Refining a nanobody against an HMA domain protein from Dyella

A tryptophan on a helix is the most distinctive residue of the site considered here, on an HMA domain-containing protein from Dyella. The binder is a nanobody, a single antibody domain with three variable loops, CDR1 to CDR3. Every structure and outcome below is a computed prediction, and none rests on measurement.

The target sequence, which may be one domain of the protein: MRLYTRVLIAAKPETYSQAETDELRSTIASAPGIEEIASVSKHFKGGYDVVVQLTEDSVESFLGFLWKAGYRSAI

The starting nanobody: QVQLQESGGGLVQAGGSLRLSCAASGSISGIKSMGWYRQAPGKEREFVATIFRSGIAIYADSVKGRFTISRDNAKNTVYLQMNSLKPEDTAVYYCAVSFRYTSLPSDELDYWGQGTQVTVSS

Backbone model:
């Protein structure tokens, strides 16, 4: 079952540059189970608010993938 | 309400092993993440490991390769096997659970155990 899922991703310590945003999009696009990246936006308290389309049974492996890539996250 | 009961802490010499357990009871059907955090005197509580229902596990870099988290879904119990213990592993270890899938810092977790002391002597 495919779901649009909101993912909160903690910012890395340094900045919210365009290069960081491009790196994040590239990382998410390579993750298991990602069907679509619907939006990537800066969260007003820091970090990123990302909406992706992924299959329901890919949620756990997606978070594990983000962790290995250096991102703290929650769904 | 969720109740968490930790066990398995104690005193051990460097290089030794301990196995922590945490049993969850109560309204547990919505738990998505179970994990371990630790707090040494004078330091902030830090992430150690978390495990999801599927068995996918996430570890802090400082414990990777030495600690193994596991869970028994039928018993709603999470375990932390701690090998090759070092004096810097000395801390109170807390079991925590969340109704969200999370690898964020500790302030987003829903329920916490009372903690169990682990002391590693040199």
């Amino acid at each position: 079952m495919r779901l649009y899922t909101r993912v909160l991703i903690a910012a890395k310590p340094e900045t919210y540059s365009q290069a960081e945003t491009d790196e994040l999009r590239s990382t998410i696009a390579s993750a298991p189970g990602i069907e679509e990246i619907a939006s990537v936006s800066k969260h007003f308290k820091g970090g990123y608010d990302v909406v992706v389309q992924l299959t329901e049974d890919s949620v756990e492996s997606f978070l594990g993938f983000l962790w290995k890539a250096g991102y703290r996250s929650a769904i | 309400q969720v109740q968490l009961q930790e066990s398995g802490g104690g005193l051990v010499q460097a290089g030794g092993s301990l196995r922590l357990s945490c049993a969850a009871s109560g309204s547990i059907s919505g738990i998505k993440s179970m994990g371990w955090y630790r707090q040494a005197p004078g330091k902030e509580r830090e992430f150690v490991a978390t495990i999801f229902r599927s068995g996918i596990a996430i570890y802090a870099d400082s414990v990777k390769g030495r600690f193994t988290i596991s869970r028994d879904n039928a018993k709603n119990t999470v375990y932390l096997q701690m090998n090759s213990l070092k004096p810097e592993d000395t801390a109170v270890y807390y079991c925590a659970v969340s109704f969200r899938y999370t690898s964020l810092p500790s302030d987003e977790l829903d329920y916490w155990g009372q903690g169990t002391q682990v002391t590693v002597s040199s």

Residues are numbered sequentially along each chain, without an antibody numbering scheme. The target's tryptophan is W67, and it shares its helix with V59, E60, S61, L63 and G64. Beside the helix, a loop runs from Y71 through R72, S73 and A74 to I75.

In the starting model, the nanobody's CDR2 lies against the helix: F52 touches the target's E60 and L63, S54 hydrogen-bonds to E60, and I56 rests against E60 and S61. The nanobody's I58, Y59 and framework residue F47 meet W67. CDR3 follows the target's loop, with Y101 and S103 forming backbone hydrogen bonds to I75 and S73, respectively.

Each variant carries one or more swaps in the nanobody and is compared with the reference, the best design up to that point. The starting nanobody is the first reference.

1. The modeled complex suggests that Y101K loosens binding relative to the reference. In CDR3, the tyrosine lies against the target's V59, E60 and L63 while its backbone bonds to I75. Lysine might seem a natural partner for the acidic E60, but the variant cannot be placed reliably on the target, so its contacts are unknown. A flexible, charged chain is probably a poor substitute for a ring on this partly hydrophobic patch.

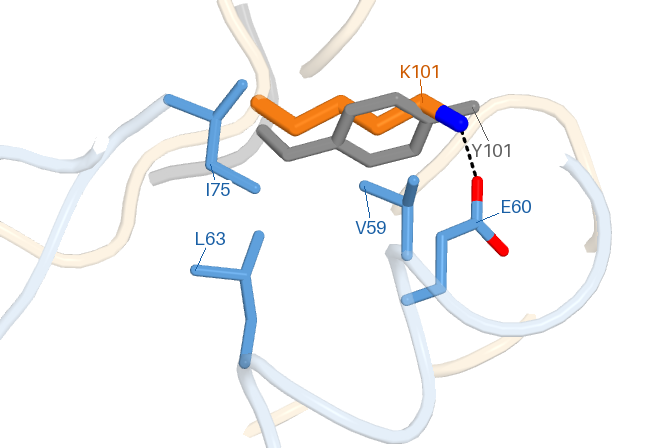
Y101K near the target's V59, E60, L63 and I75, with the old side chain in gray, the new one in orange and target residues in blue. Throughout, dashed lines are the polar contacts of just the one model drawn; the text follows the consensus of the predictions, so the two can differ.

2. Under the R100Y variant, interaction with the target is predicted to be disfavored. The arginine, also in CDR3, rests against the target's I75. Tyrosine removes the positive charge and puts a rigid ring in place of a flexible chain. Either change could matter, and the model offers no dependable arrangement from which to tell them apart.

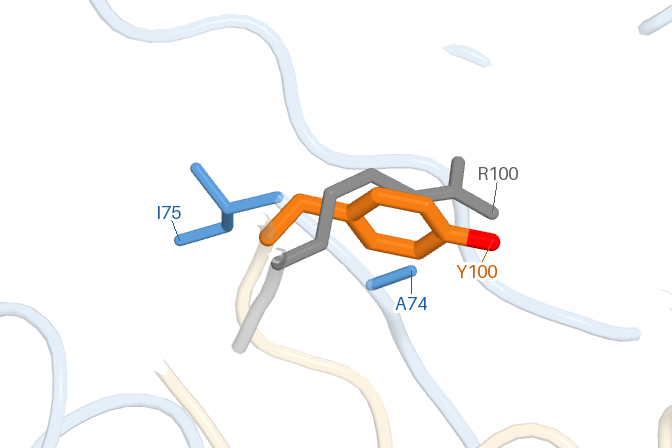
R100Y beside the target's A74 and I75.

3. Applied to the reference, L104I is expected to be roughly neutral for binding. The CDR3 leucine lies along the target's R72, S73 and A74. Isoleucine has the same size and hydrophobic character but branches closer to the backbone, which may explain the tolerance. Its placement is uncertain, however, so the same contacts cannot be assumed. The leucine stays.

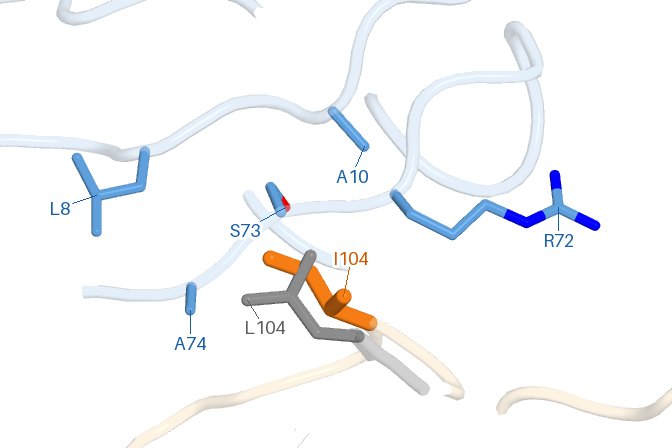
L104I with the target's L8, A10, R72, S73 and A74.

4. For R53A against the reference, the prediction is about equivalent binding. This CDR2 arginine only grazes the target's E60, and alanine does the same. Losing a long, charged side chain at so little cost suggests that it contributes little, despite the opposite charge nearby. The swap is not kept.

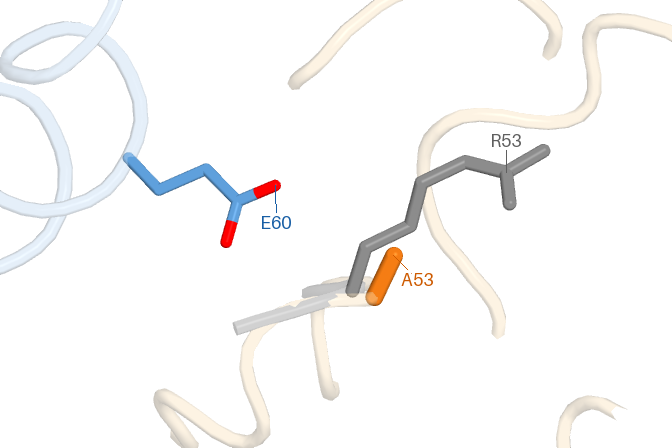
R53A near the target's E60.

5. With I58A+Y101H in place, the binder is predicted to outperform the reference. In CDR2, alanine keeps the isoleucine's contact with the target's W67 but no longer reaches G64. In CDR3, histidine preserves the tyrosine's contacts with V59, E60 and L63 and its backbone bond to I75, and adds a hydrogen bond to E60. Elsewhere, the nanobody's Y59 loses its backbone bond to W67, and its R100 draws back from I75. A compact ring that can donate a hydrogen bond plausibly suits a carboxylate flanked by hydrophobic residues, but neither swap is tested alone, so the credit belongs to the pair. This variant becomes the reference.

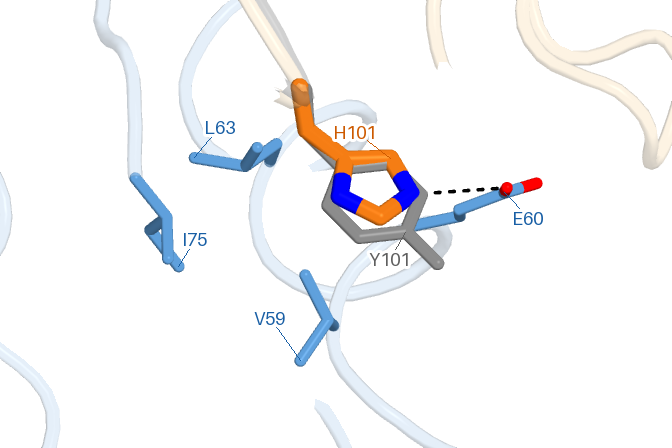
Y101H, one swap of the pair, with the target's V59, E60, L63 and I75.

6. Modeling suggests that F52V+S103R greatly loosens binding. In the reference, F52 covers the target's E60 and L63, while S103 touches W67 and hydrogen-bonds to the backbone of S73. Valine shrinks the first side chain, and arginine puts a long, charged one where a small one sat close to the target's loop. No trustworthy complex emerges, and either swap or both could be responsible.

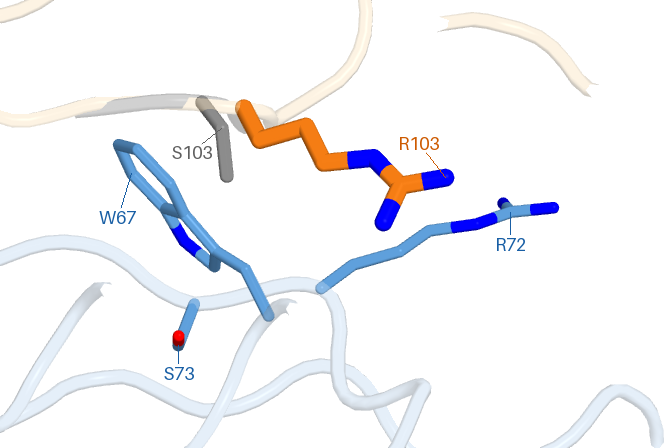
S103R, one swap of the pair, with the target's W67, R72 and S73.

7. Under R100K+T102S, the computed interaction is essentially unaffected. Lysine brushes the target's I75 as lightly as arginine does in the reference. Serine settles against A74, where threonine only skims S73 and A74, while the nanobody's I56 loses contact with S61. These conservative CDR3 swaps keep a positive charge and a small hydroxyl side chain, which may be why so little changes. Neither is carried forward.

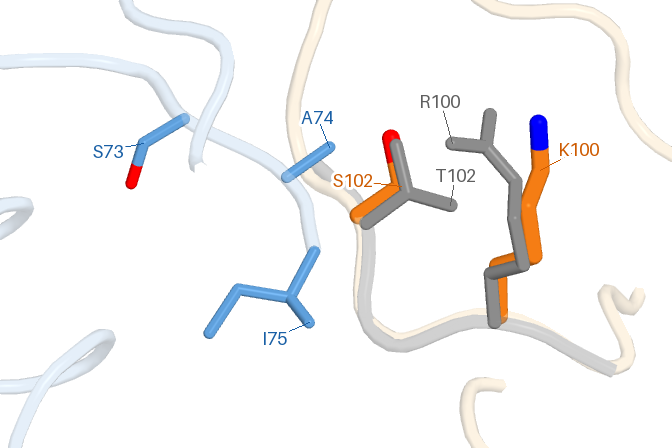
R100K+T102S beside the target's S73, A74 and I75.

8. Applied to the reference, R53Y+S54Y is predicted to disfavor binding strongly. R53 makes only a glancing contact with the target's E60, but S54 hydrogen-bonds to it through both backbone and side chain. The variant has no reliable modeled position. Since position 53 tolerates alanine, suspicion falls on the loss of the serine, whose short reach a tyrosine cannot reproduce. Crowding by adjacent rings in CDR2 is also possible.

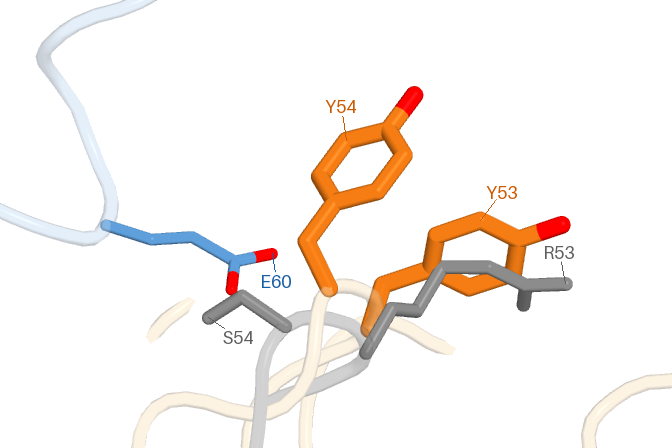
R53Y+S54Y near the target's E60.

9. Set against the reference, S103T gives better predicted binding. Threonine keeps the serine's contact with the target's W67 and its hydrogen bonds, from backbone and side chain, to the backbone of S73. Nearby, the nanobody's R100 now rests against I75 and its T102 against A74. Threonine retains the hydroxyl while its branch restricts the backbone, so it may steady CDR3 along the target's loop. The swap joins I58A+Y101H in the reference.

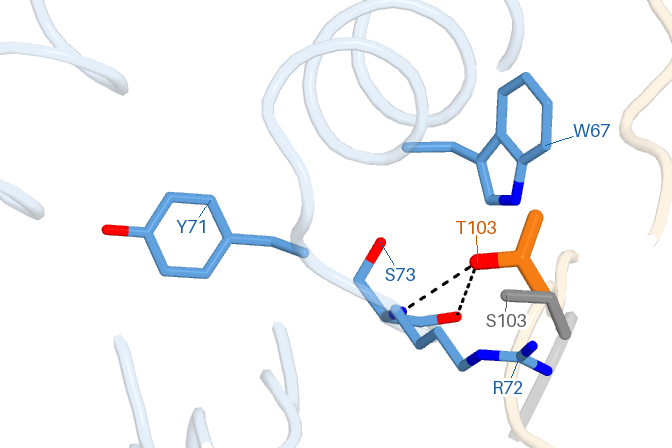
S103T with the target's W67, Y71, R72 and S73.

10. With H101R in place, the binder is expected to underperform the reference. Arginine keeps the contacts with the target's V59 and E60 and the backbone bond to I75. It gives up the histidine's hydrogen bond to E60 and forms a salt bridge with the target's E56 instead. An exposed salt bridge often yields little, because both charges are already well solvated. Together with the lysine result, this suggests that position 101 prefers a ring to a long, basic chain.

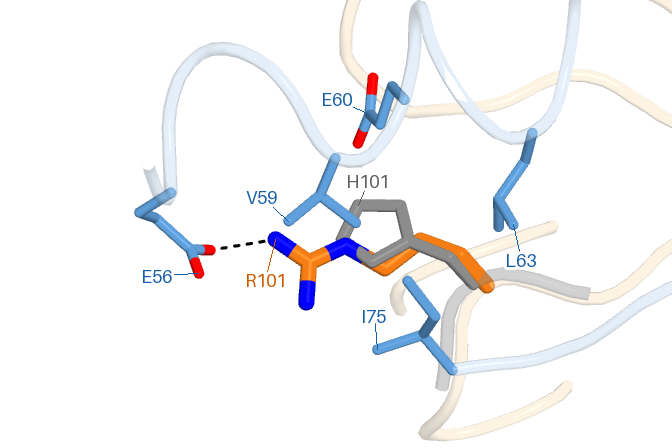
H101R with the target's E56, V59, E60, L63 and I75.

11. The calculation indicates that F52G loosens binding severely. Glycine removes the whole side chain that lies over the target's E60 and L63, and the binder can no longer be positioned with confidence. The likely costs are lost hydrophobic contact and a more flexible CDR2. The result also makes valine a plausible contributor to the decline of F52V+S103R.

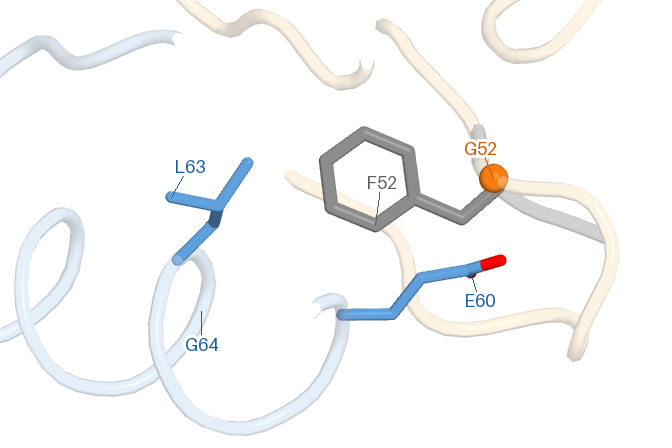
F52G near the target's E60, L63 and G64.

12. Under the F52H variant, interaction is predicted to be heavily disfavored. Histidine still touches the target's E60 and L63, but its neighbors rearrange. The nanobody's S54 loses its hydrogen bonding to E60, and its I56 leaves E60 and gains contact with W67. A new salt bridge from its R53 to E60 and a backbone bond from its Y59 to R72 evidently do not compensate. The smaller, more polar ring seems unable to hold CDR2 as phenylalanine does.

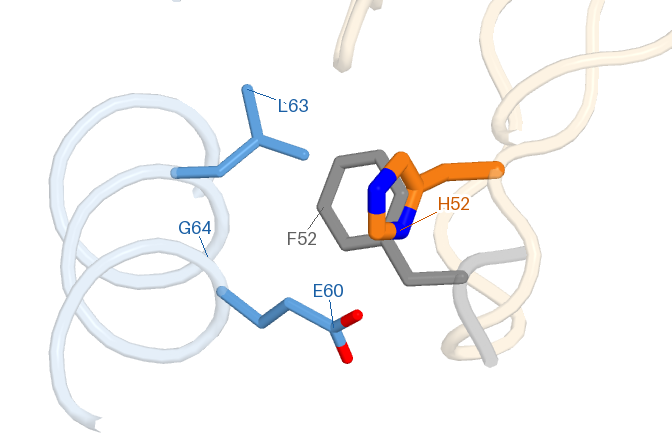
F52H near the target's E60, L63 and G64.

13. Applied to the reference, H101R+P105I sharply disfavors binding in the model. The histidine's hydrogen bond to the target's E60 is removed, along with the CDR3 proline that rests against R72. The resulting complex is too uncertain to read. H101R is unfavorable by itself, and the larger drop here hints that proline's rigidity helps shape the loop, although P105I is not tested alone.

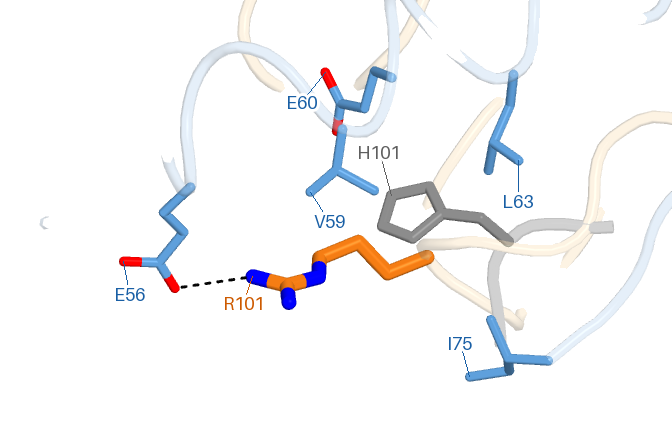
H101R, one swap of the pair, with the target's E56, V59, E60, L63 and I75.

14. For R53F, predicted binding is about level with the reference. Here the arginine hydrogen-bonds to the target's E60 through its backbone, whereas phenylalanine makes only slight contact. Position 53 thus accepts both a small side chain and a large aromatic one, which strengthens the inference that S54Y is the costly part of R53Y+S54Y. Arginine is retained.

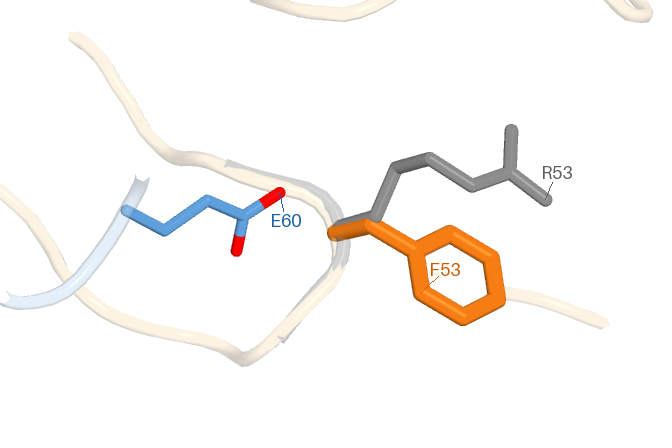
R53F near the target's E60.

15. With E108D in place, the binder is computed to outperform the reference. The swap shortens an acidic CDR3 side chain, and neither version makes steady contact with the target. The differences appear elsewhere, as the nanobody's Y59 and framework residue K64 come to lie against the target's W67. An indirect effect on loop shape or docking angle is possible, but the contacts at position 108 do not explain the gain. E108D is added to the reference.

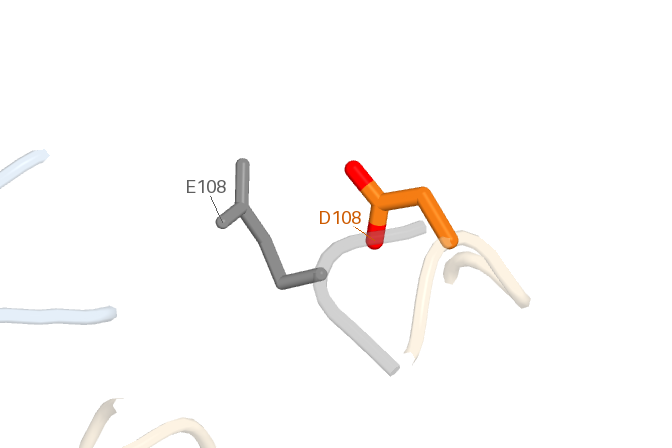
E108D, with the old binder laid onto the new pose and no target residue close enough to be drawn.

16. The modeled complex suggests that H101R, now on the reference carrying D108, greatly loosens binding. Arginine again trades the hydrogen bond to the target's E60 for a salt bridge with E56, while keeping contact with V59 and E60 and the backbone bond to I75. Around the target's W67, the nanobody's Y59 and K64 fall away as its F47 and T103 move in. The larger penalty may reflect the undoing of the arrangement that accompanies E108D.

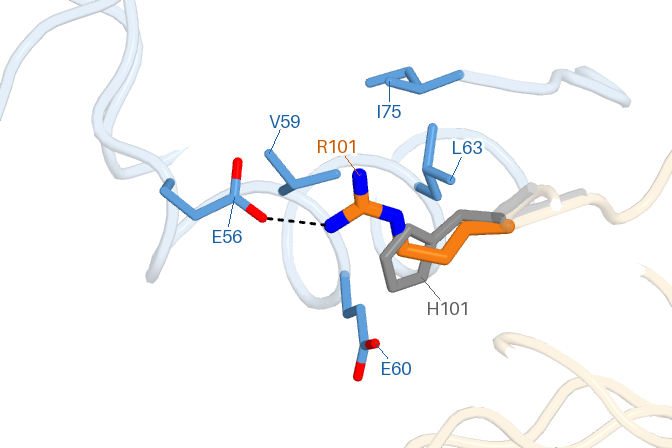
H101R with the target's E56, V59, E60, L63 and I75.

17. Under F52L, the expected interaction is strongly disfavored. Leucine keeps the contacts with the target's E60 and L63 and even reaches W67. However, the nanobody's I56 loses S61, and its Y59 and K64 lose W67. Hydrophobicity alone appears insufficient at position 52, where the flat shape of phenylalanine may help seat the surrounding residues.

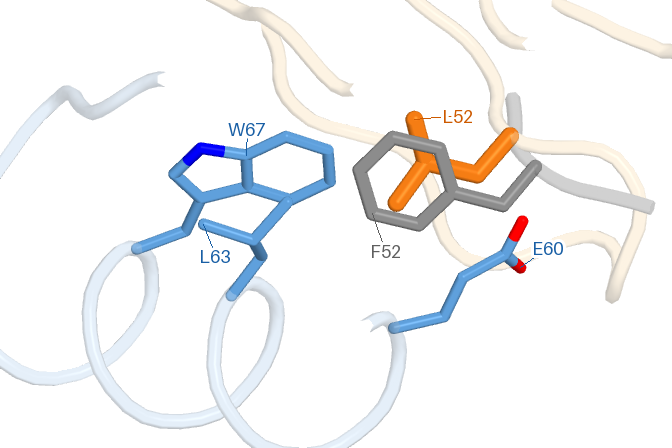
F52L with the target's E60, L63 and W67.

18. Applied to the reference, F52Y+P105Y is predicted to disfavor binding by a wide margin. Y52 still lies against the target's E60 and L63, but Y105 hardly reaches R72, against which the proline rests. The nanobody's H101 gains contact with L63, and its F47 and T103 replace Y59 and K64 at W67. The added hydroxyl at 52 may fit poorly, or CDR3 may miss its proline; the pair does not separate these explanations.

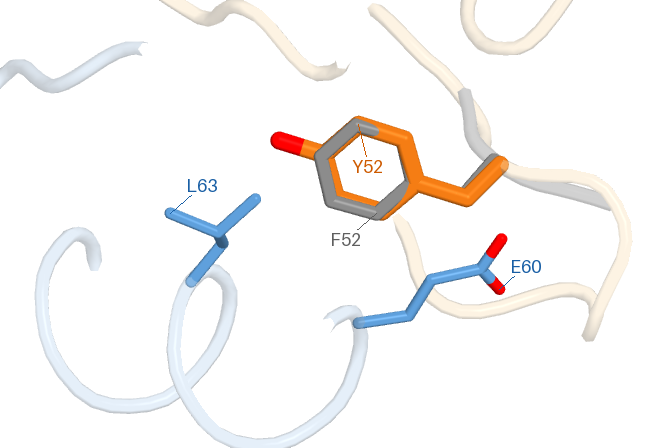
F52Y, one swap of the pair, with the target's E60 and L63.

The best design overall carries I58A+Y101H+S103T+E108D. Its predicted binding is far better than that of the starting nanobody, and its modeled interface is moderately confident.

Its sequence is: QVQLQESGGGLVQAGGSLRLSCAASGSISGIKSMGWYRQAPGKEREFVATIFRSGIAAYADSVKGRFTISRDNAKNTVYLQMNSLKPEDTAVYYCAVSFRHTTLPSDDLDYWGQGTQVTVSS

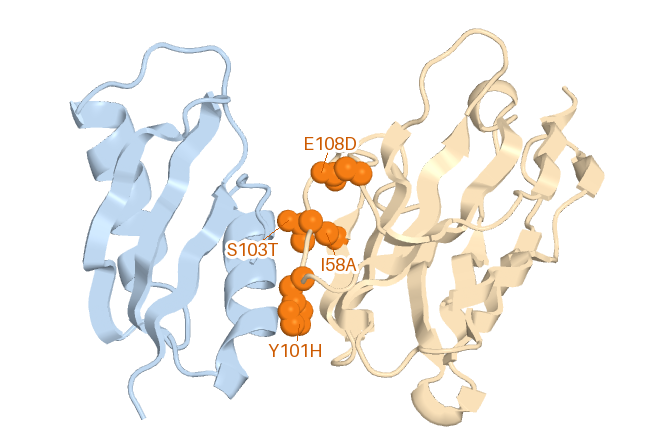
The whole final complex, with the target in pale blue, the binder in pale orange and the side chains that differ from the start as orange spheres.

On the target's helix, the predictions favor a binder that combines hydrophobic contact with short-reach hydrogen bonds to E60. Position 52 wants phenylalanine, lying over E60 and L63, and every variant that replaces it fares much worse in the models. The small S54 and the H101 ring supply hydrogen bonds to E60, and I56 adds contact with E60 and S61. The target's W67 is met by the nanobody's A58, Y59 and K64, with alanine supported only in combination with H101.

Along the target's loop, the predictions favor backbone pairing from H101 to I75 and from T103 to S73, with threonine preferred to serine at 103. A branched hydrophobic residue suits position 104, where leucine touches the target's A10, R72, S73 and A74, and P105 is best left against R72. D108 is favored without touching the target. Position 53 is permissive, and 100 and 102 accept a conservative pair of swaps.

The predictions argue against lysine or arginine at 101, despite the acidic residues nearby, and against tyrosine at 100. On the weaker evidence of paired swaps, they also argue against bulky side chains at 54 or 103 and against replacing the proline at 105.